# Redesigning a Nanobody Against the HigA Antidote Protein

The target is the HigA family addiction module antidote protein from Alcaligenaceae, possibly shown here as a single domain. HigA proteins are the antitoxin halves of bacterial toxin-antitoxin pairs.

Target sequence: MWVSHASRQLGVSRVQFSRFINGRAGVTPDLAIRLSKWIPAPTAIMWLQMQADYDLWQAERSGRELQVEPAHGVPA

The site combines helical residues, among them Phe17, Phe20, Ile21, Trp38, Trp47 and Met50, with loop residues such as Met1, Trp2, Ile39 and Pro42. It is largely greasy and rich in aromatic rings, with a few polar or charged residues, such as His5, Gln9, Gln51 and Asp53, around them.

The binder is a nanobody, a single antibody domain that usually binds through three loops, CDR1, CDR2 and CDR3. Residues are numbered sequentially along each chain, not by an antibody scheme.

Starting nanobody: QVQLQESGGGLVQPGGSLRLSCAASGSISSILVMGWYRQVPGKERELVATITSAGYTGFADSARGRFTISRGNAKNTVYLQMNNLKPEDTAVYYCWSFNLDTDSSSTWGQGTQVTVSS

In silico complex, binder last:
């Protein structure tokens, strides 16, 4: 009931809202702005910072081996 | 309705640590965001930290790197761990929640005093 009401206030579909509150969808800039206008906090930039922190945390825990040569005085 | 009760405030020396607790009761399943504000007398309340129902955390610039926010095992309690405290952190700290149960509303705790002084 109030999920439908909240999603309408926010201007998104019920499916999009449900995925967001359950942690199944990330926060886009559009959604961050909508959230910041809908509720007093977090701010839009805080929403995006929170998403970036989570994405980085997940990437670091994925176990993928990244082959990167450090940028240091490499001859042309 | 949701009721919020803070605890853990007190007097601490600069560089010290405190852990604030906020226990929520009532219709807690409708809470979308919980967090902490603080207020110095004569100034407006300012946001310190938030935690969402999905577990994402966010911090104001003044708190980032020094404070952490977490949720307890029962999920109805939120903690603010404050490290490396400074005199400018002296304020009344309010727990805050945004609830979806009746037209989406804010709920505030009564506040807990944190004093950082040598």
């Amino acid at each position: 009931m109030w999920v439908s009401h909240a999603s309408r206030q926010l201007g998104v579909s019920r499916v999009q809202f449900s995925r967001f509150i359950n942690g199944r969808a990330g926060v886009t800039p559009d959604l961050a702005i909508r959230l910041s206008k809908w509720i007093p906090a977090p701010t839009a930039i805080m929403w995006l910072q929170m998403q970036a922190d989570y994405d980085l945390w997940q990437a670091e825990r994925s176990g993928r081996e990244l082959q990167v040569e450090p940028a240091h005085g490499v001859p042309a | 309705q949701v009721q919020l009760q803070e605890s853990g405030g007190g007097l601490v020396q600069p560089g010290g640590s405190l852990r604030l607790s906020c226990a929520a009761s009532g219709s807690i399943s409708s809470i979308l965001v919980m967090g902490w504000y603080r207020q110095v007398p004569g100034k407006e309340r300012e946001l310190v930290a938030t935690i969402t129902s999905a577990g994402y955390t966010g911090f104001a610039d003044s708190a980032r790197g020094r404070f952490t926010i977490s949720r307890g095992n029962a999920k109805n309690t939120v903690y603010l761990q404050m490290n490396n405290l400074k005199p400018e952190d002296t304020a009344v700290y309010y727990c805050w929640s945004f609830n979806l149960d009746t037209d989406s509303s804010s709920t505030w705790g009564q506040g807990t005093q944190v004093t950082v002084s040598s």

Structures here are computed models, and every stated effect on binding comes from a computed interface score, not an experiment. The starting nanobody is the first reference, and its modelled pose is too uncertain to assign contacts.

## Tyrosine in place of Ala54

Problem: Ala54 sits in the binder's CDR2, and its contacts are unclear in the starting model. I would like to know whether putting tyrosine there tends to improve or spoil binding to the target.

Solution: It seems to do neither; predicted binding is about level, and the reference stays as it was. The variant's pose is also uncertain, so the contacts offer no explanation.

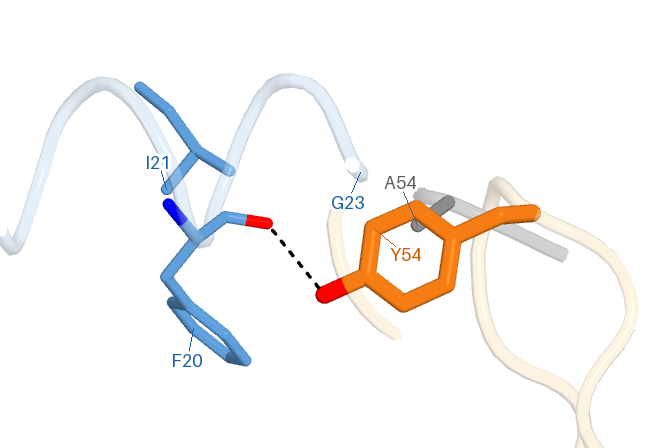
Tyrosine in place of the binder's Ala54, near target residues Phe20, Ile21 and Gly23; the old side chain is gray, the new one orange and the target's residues blue. Dashes in these pictures mark polar contacts in a single prediction; the discussion ignores those that don't recur across predictions.

## Phenylalanine in place of Leu32

Problem: Leu32 lies in the binder's CDR1, again with no dependable contacts to describe. How is binding affected by phenylalanine here?

Solution: Positively, the model predicts, and by a plain margin. Phe32 becomes part of the reference. It now packs against the target's Phe20, Ile21, Leu35, Trp38 and Trp47, and a flat aromatic ring probably suits such a greasy, ring-rich surface.

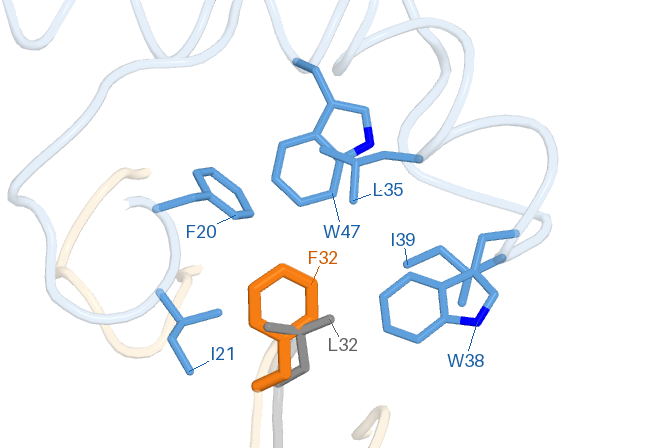
Phenylalanine in place of the binder's Leu32, with target residues Phe20, Ile21, Leu35, Trp38, Ile39 and Trp47.

## Lysine in place of Gly58, isoleucine in place of Leu100 and Thr102

Problem: In CDR2, Gly58 just reaches the target's Met50. In CDR3, Leu100 packs against the target's Trp2, Phe17 and Trp38, while the backbone of Thr102 hydrogen-bonds to His5. Are the three replacements together likely to make the binder stickier?

Solution: No, likely much less sticky. The reference is kept. The pose is no longer confident, and the model cannot say which replacement does the harm.

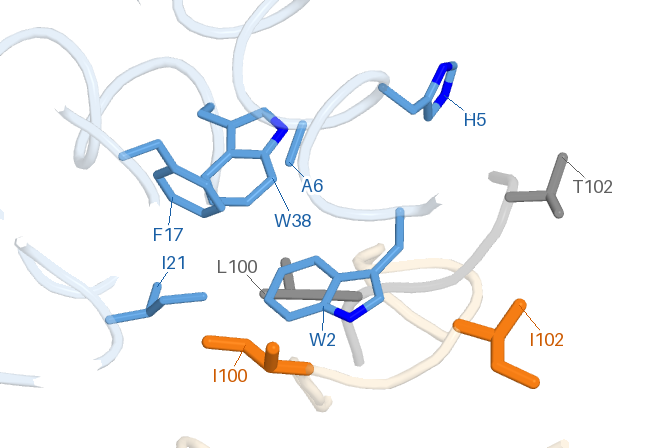
Isoleucine in place of the binder's Leu100 and Thr102, with target residues Trp2, His5, Ala6, Phe17, Ile21 and Trp38.

## Isoleucine in place of Thr57

Problem: Thr57, in CDR2, makes only slight contact with the target's Met50. Does isoleucine, similar in size but greasier, tend to improve or spoil binding?

Solution: Neither, by this prediction, so the reference is unchanged. Ile57 still touches Met50 lightly and now grazes Asp53 as well. With so little contact before or after, a small effect is unsurprising.

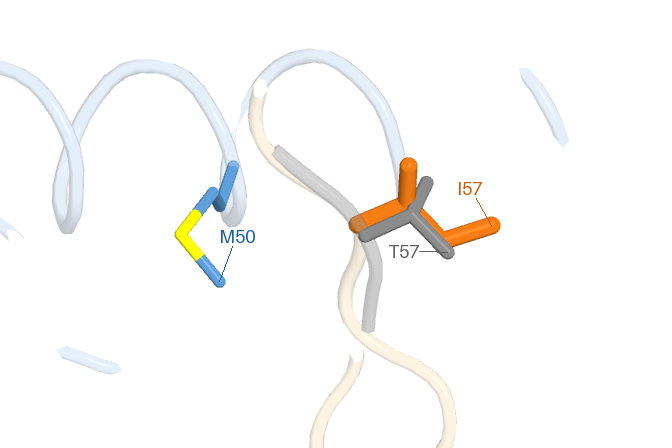
Isoleucine in place of the binder's Thr57, with target residue Met50.

## Leucine in place of Phe32, alanine in place of Asp101, aspartate in place of Thr102

Problem: Phe32 packs against the target's Phe20, Ile21, Leu35, Trp38 and Trp47. In CDR3, Asp101 skims Trp2 and His5, and the backbone of Thr102 hydrogen-bonds to His5. How is binding affected when all three change, with position 32 returning to its starting residue?

Solution: Negatively, in the prediction, and the reference stands. No confident pose remains. Losing the ring at position 32 may contribute, but the other two replacements cannot be ruled out.

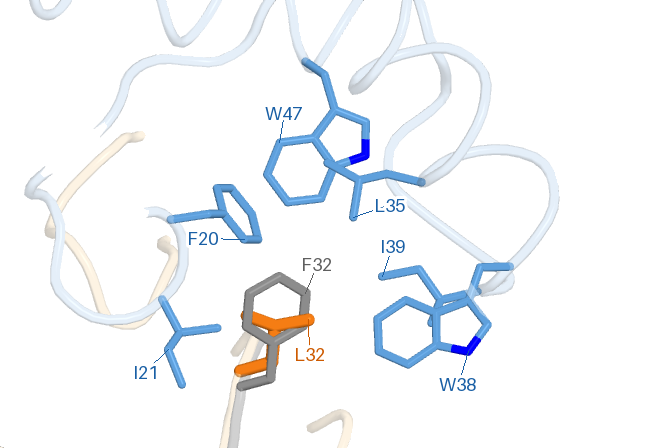
Leucine in place of the binder's Phe32, with target residues Phe20, Ile21, Leu35, Trp38, Ile39 and Trp47.

## Histidine in place of Gly58

Problem: Gly58 has no side chain and only grazes the target's Met50. Is histidine, tested alone, likely to make the binder stickier?

Solution: No, it is predicted to be far less sticky, and the reference keeps Gly58. The pose becomes uncertain. A likely reason is size: a bulky side chain may not fit where glycine does.

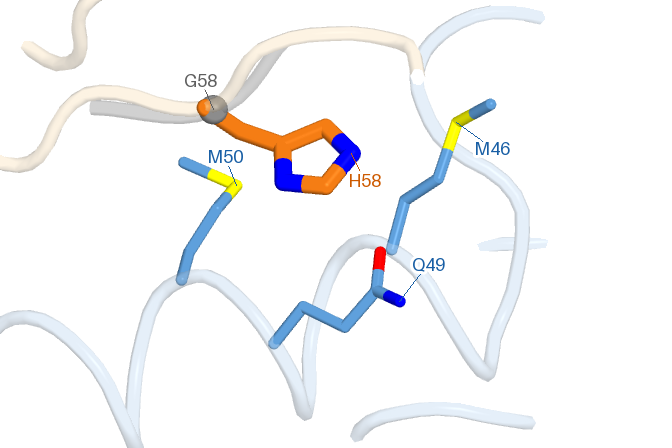
Histidine in place of the binder's Gly58, with target residues Met46, Gln49 and Met50.

## Threonine in place of Ile28, leucine in place of Phe32, aspartate in place of Thr102

Problem: Ile28, in CDR1, has no steady contact with the target. Phe32 packs into the cluster of Phe20, Ile21, Leu35, Trp38 and Trp47, and the backbone of Thr102 hydrogen-bonds to His5. Does this trio tend to improve or spoil binding?

Solution: It tends to spoil it, the model predicts, so none of the three is adopted. The pose loses its confidence. Removing the aromatic ring at position 32 is again a plausible factor, though not an isolated one.

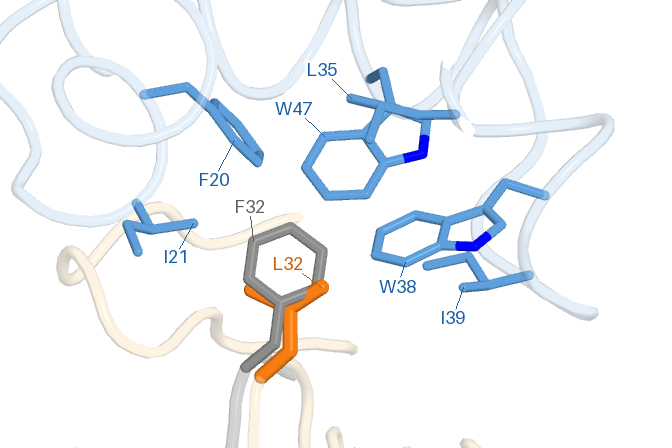
Leucine in place of the binder's Phe32, with target residues Phe20, Ile21, Leu35, Trp38, Ile39 and Trp47.

## Tyrosine in place of Asp103

Problem: Asp103, in CDR3, lies at the edge of the contact, brushing the target's His5 and Gln9. How is binding affected by tyrosine?

Solution: Negatively, according to the prediction, and Asp103 stays. The variant has no trustworthy pose, so its contacts cannot explain the loss; the much larger side chain may simply be hard to accommodate.

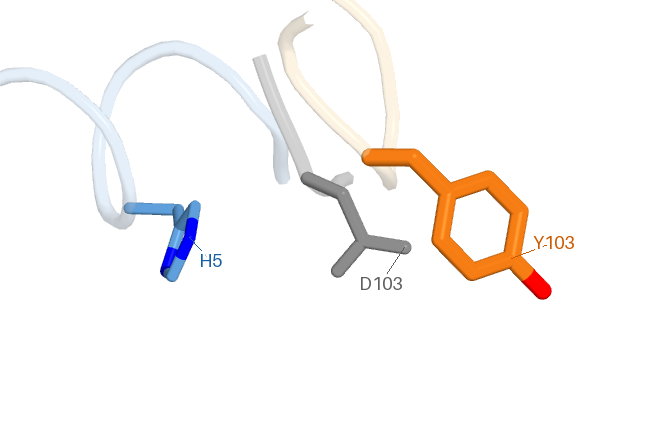
Tyrosine in place of the binder's Asp103, with target residue His5.

## Valine in place of Thr52, methionine in place of Ser53, alanine in place of Ser104

Problem: In CDR2, Thr52 packs on the target's Trp47, and the side chain of Ser53 hydrogen-bonds to the backbone of Ile21. In CDR3, Ser104 hydrogen-bonds to Gln9. Are these less polar replacements likely to make the binder stickier?

Solution: No, likely unchanged, and the reference is kept. Val52 still packs on Trp47, while Met53 and Ala104 lose their steady contacts. Elsewhere, the binder's Tyr56 gains a hydrogen bond to the target's Gln51, so gains and losses may roughly cancel.

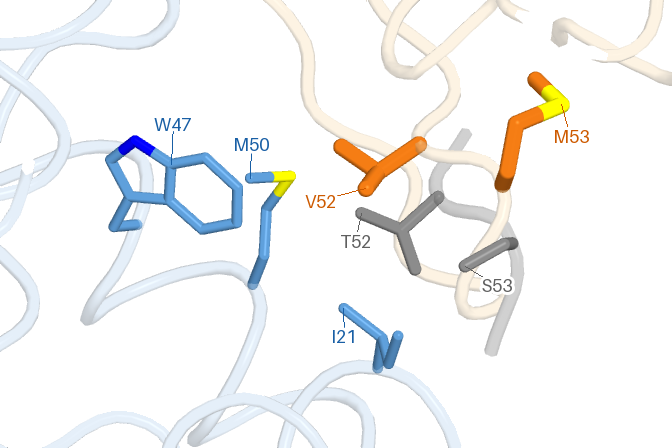
Valine in place of the binder's Thr52 and methionine in place of Ser53, with target residues Ile21, Trp47 and Met50.

## Leucine in place of Val33

Problem: Val33, in CDR1 beside Phe32, packs against the target's Trp47. Does leucine, one carbon longer, tend to improve or spoil binding?

Solution: It tends to improve it, with a large predicted gain, and Leu33 joins the reference. It packs on the same Trp47, even as a few contacts elsewhere disappear. The larger greasy side chain probably covers that ring better.

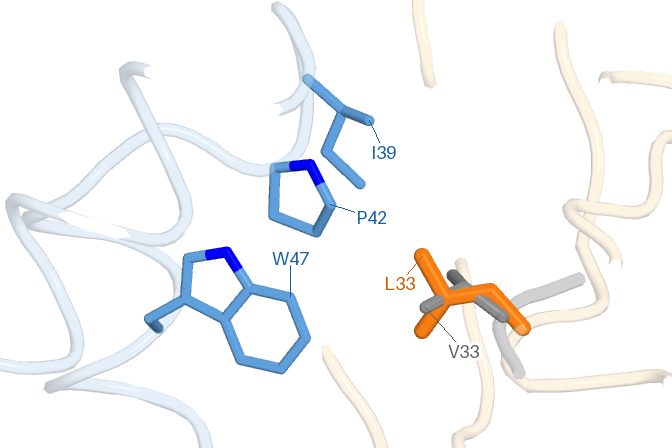
Leucine in place of the binder's Val33, with target residues Ile39, Pro42 and Trp47.

## Glycine in place of Thr102

Problem: In the current reference, Thr102 only skims the target's His5. How is binding affected if its side chain is removed altogether?

Solution: It isn't, really, in this prediction, and Thr102 stays. Gly102 lightly touches Trp2 and His5. The threonine side chain probably contributes little here.

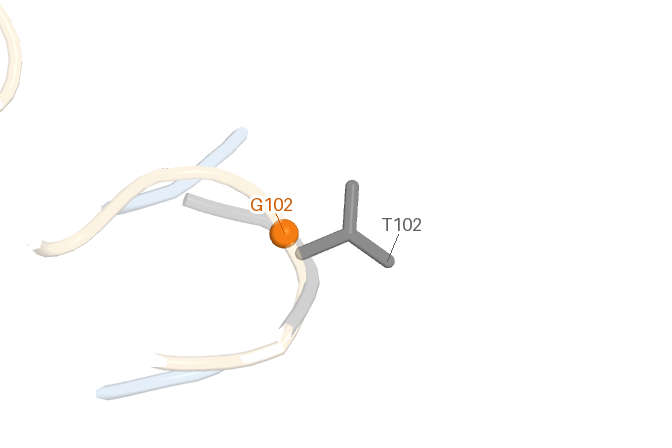
Glycine in place of the binder's Thr102, with no target residue close enough to be drawn.

## Valine in place of Leu33, phenylalanine in place of Ala54, tyrosine in place of Thr57

Problem: Leu33 packs on the target's Trp47. In CDR2, Ala54 lightly touches Phe20, Ile21, Asn22 and Gly23, and Thr57 grazes Met50 and Asp53. Is this combination likely to make the binder stickier?

Solution: No, it is predicted to be far less sticky, and the reference is retained. Phe54 gains packing on Phe20 and Ile21, but Val33 merely brushes Ile39 and loses Trp47. That loss fits a preference for leucine at 33, though the replacements are not separated.

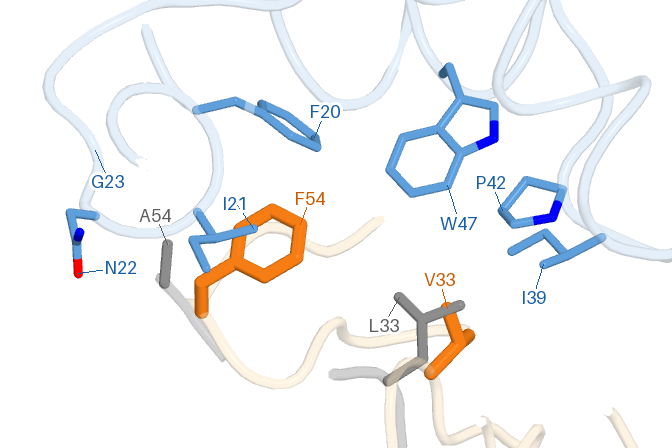
Phenylalanine in place of the binder's Ala54 and valine in place of Leu33, with target residues Phe20, Ile21, Asn22, Gly23, Ile39, Pro42 and Trp47.

## Leucine in place of Tyr56, isoleucine in place of Thr57, glutamine in place of Asp103

Problem: Tyr56, in CDR2, packs against the target's Met50, Gln51 and Tyr54. Thr57 grazes Met50 and Asp53, and Asp103 has no steady contact. Do the three together tend to improve or spoil binding?

Solution: They tend to improve it, by a plain predicted margin, and all three enter the reference. Leu56 and Ile57 keep the old contacts, and Gln103 just reaches His5. Nothing here shows which replacement matters.

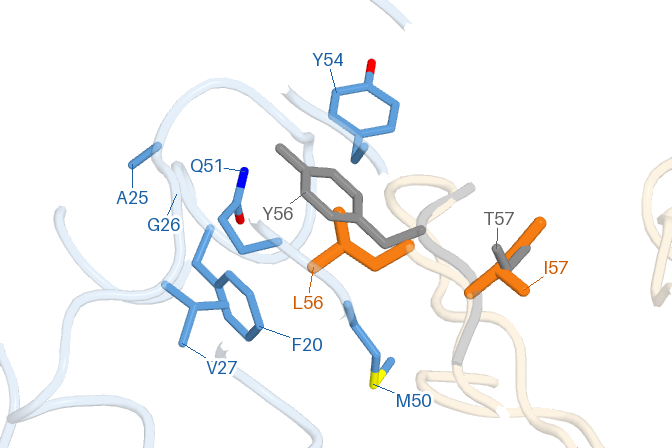
Leucine in place of the binder's Tyr56 and isoleucine in place of Thr57, with target residues Phe20, Ala25, Gly26, Val27, Met50, Gln51 and Tyr54.

## Phenylalanine in place of Leu33, methionine in place of Phe98, tyrosine in place of Leu100

Problem: Leu33 packs on the target's Trp47. In CDR3, Phe98 packs on Trp38 and Ile39, and Leu100 on Met1, Phe17, Ile21 and Trp38. How is binding affected by changing all three?

Solution: Negatively, by prediction, so the reference holds. Phe33 touches more residues than before and Met98 keeps its partners, but Tyr100 loses Met1 and Trp38. The contacts do not settle which replacement is to blame.

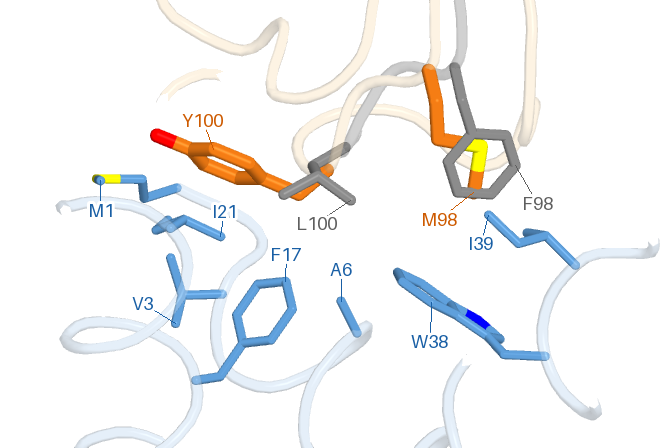
Tyrosine in place of the binder's Leu100 and methionine in place of Phe98, with target residues Met1, Val3, Ala6, Phe17, Ile21, Trp38 and Ile39.

## Tryptophan in place of Phe32, tyrosine in place of Phe59, threonine in place of Ser104

Problem: Phe32 packs against the target's Phe20, Ile21, Trp38 and Trp47. Phe59, in CDR2, grazes Met46, and Ser104 lightly touches His5, Ala6, Gln9 and Trp38. Is this set likely to make the binder stickier?

Solution: Yes, likely stickier, by a plain predicted margin, and all three are carried forward. Trp32 keeps its partners and adds Met1, Tyr59 still grazes Met46, and Thr104 packs on Ala6. The larger ring system at 32 may help, but the credit is shared.

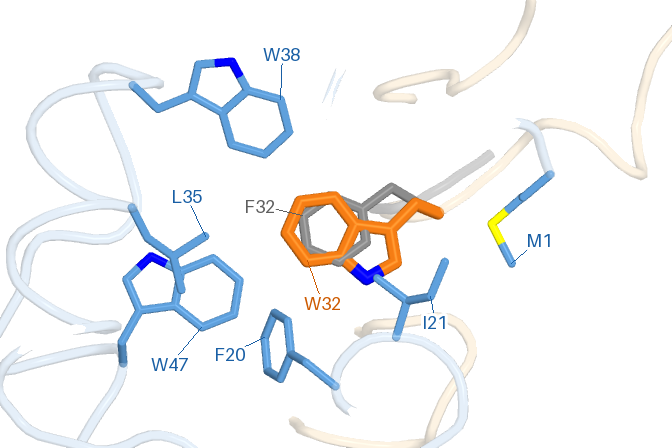
Tryptophan in place of the binder's Phe32, with target residues Met1, Phe20, Ile21, Leu35, Trp38 and Trp47.

## Threonine in place of Ser29, isoleucine in place of Leu56, aspartate in place of Thr104

Problem: Ser29, in CDR1, grazes the target's Met1. Leu56 packs on Met50, Gln51 and Tyr54, and Thr104 on Ala6. Does this trio tend to improve or spoil binding?

Solution: It tends to spoil it, and the predicted loss is large, so the reference is untouched. Ile56 gives up Gln51, and Asp104 has no steady contact. A charge beside nonpolar Ala6 may be unfavorable, but the three effects are not separated.

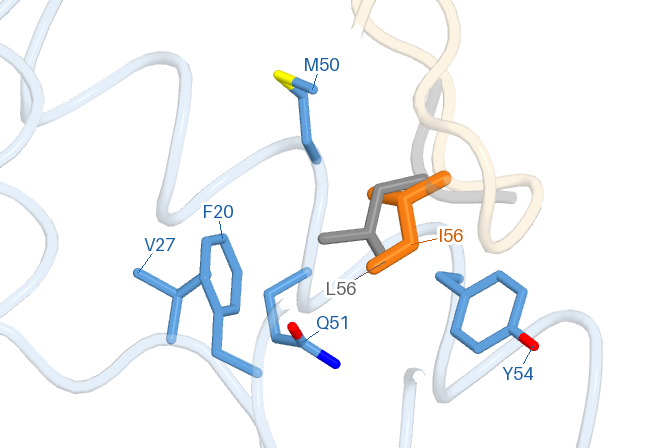
Isoleucine in place of the binder's Leu56, with target residues Phe20, Val27, Met50, Gln51 and Tyr54.

## Glutamine in place of Leu100

Problem: Leu100 packs on the target's Met1 and Phe17, and its backbone hydrogen-bonds with that of Trp2. How is binding affected by glutamine, tested alone?

Solution: Negatively, the model predicts, and Leu100 stays. Gln100 packs on Trp2 but loses Met1, Phe17 and the backbone bond. A polar side chain is probably a poor match for these greasy neighbors.

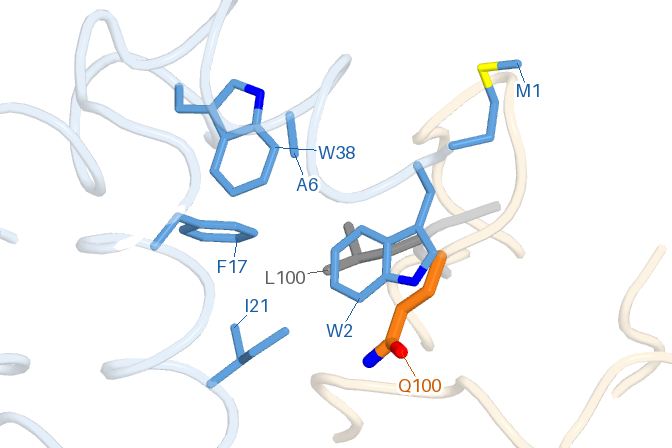
Glutamine in place of the binder's Leu100, with target residues Met1, Trp2, Ala6, Phe17, Ile21 and Trp38.

## Phenylalanine in place of Thr102

Problem: Thr102 grazes the target's Trp2 and His5. Is a large aromatic ring there likely to make the binder stickier?

Solution: No, likely unchanged, so the reference keeps threonine. Phe102 grazes the same two residues, which suggests that the added ring finds little new surface to cover.

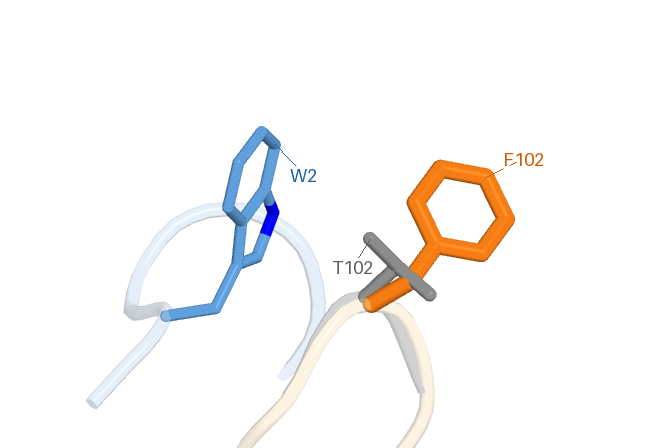
Phenylalanine in place of the binder's Thr102, with target residue Trp2.

## Asparagine in place of Leu56

Problem: Leu56 packs on the target's Met50, Gln51 and Tyr54. Does asparagine, a polar side chain of similar size, tend to improve or spoil binding?

Solution: It tends to spoil it, in the prediction, and Leu56 is kept. Asn56 holds on to Tyr54 but loses Met50 and Gln51, probably because a polar group packs less well against this patch.

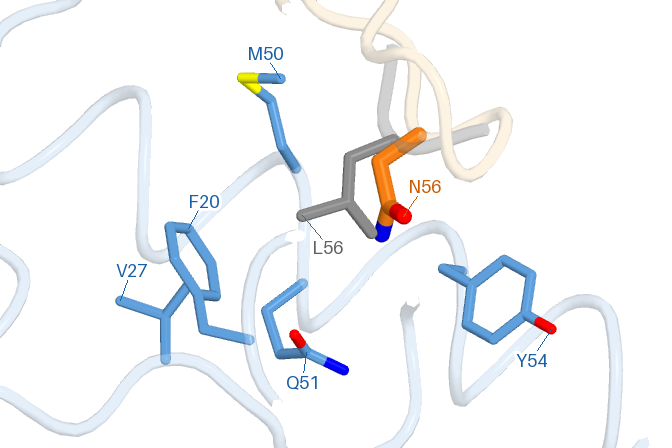
Asparagine in place of the binder's Leu56, with target residues Phe20, Val27, Met50, Gln51 and Tyr54.

## The design that leads at the end

The best design is the reference that gained Trp32, Tyr59 and Thr104. It also carries Leu33, Leu56, Ile57 and Gln103, and is predicted to bind far better than the starting nanobody, with a confident modelled interface.

Final nanobody: QVQLQESGGGLVQPGGSLRLSCAASGSISSIWLMGWYRQVPGKERELVATITSAGLIGYADSARGRFTISRGNAKNTVYLQMNNLKPEDTAVYYCWSFNLDTQTSSTWGQGTQVTVSS

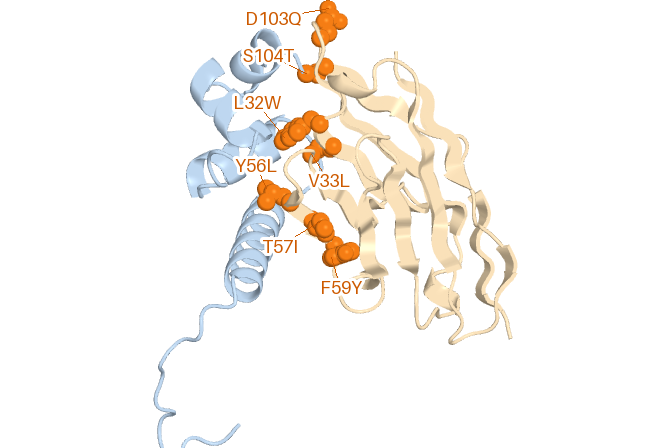
The whole final complex, with the target pale blue, the binder pale orange and the side chains that differ from the start as orange spheres.

## What this target wants from a binder

The predictions favor a greasy core. Position 32 wants a large aromatic side chain against the target's Phe20, Ile21, Trp38 and Trp47: phenylalanine gains on its own, while tryptophan gains only in company. Position 33 wants leucine against Trp47, since valine is weaker and phenylalanine appears only in a losing combination. Position 100 favors leucine near Met1 and Phe17, and position 56 favors leucine over asparagine against Met50, Gln51 and Tyr54.

Other modelled contacts support this core. The binder's Phe98 packs on Trp38 and Ile39, Leu47 on Ala41, Pro42 and Met46, and Arg64 forms a salt bridge with Asp53. Ser53 hydrogen-bonds to the backbone of Ile21, yet a combination that loses this bond comes out level, so it may not be essential.

The predictions advise against side chains at Gly58, tyrosine at 103 and polar replacements at 56 or 100. Aspartate at 102 or 104 appears only in losing combinations, so the case against it is weaker. Position 102 otherwise seems tolerant: glycine and phenylalanine each leave predicted binding about level. Effort is better spent on the greasy core than on this edge.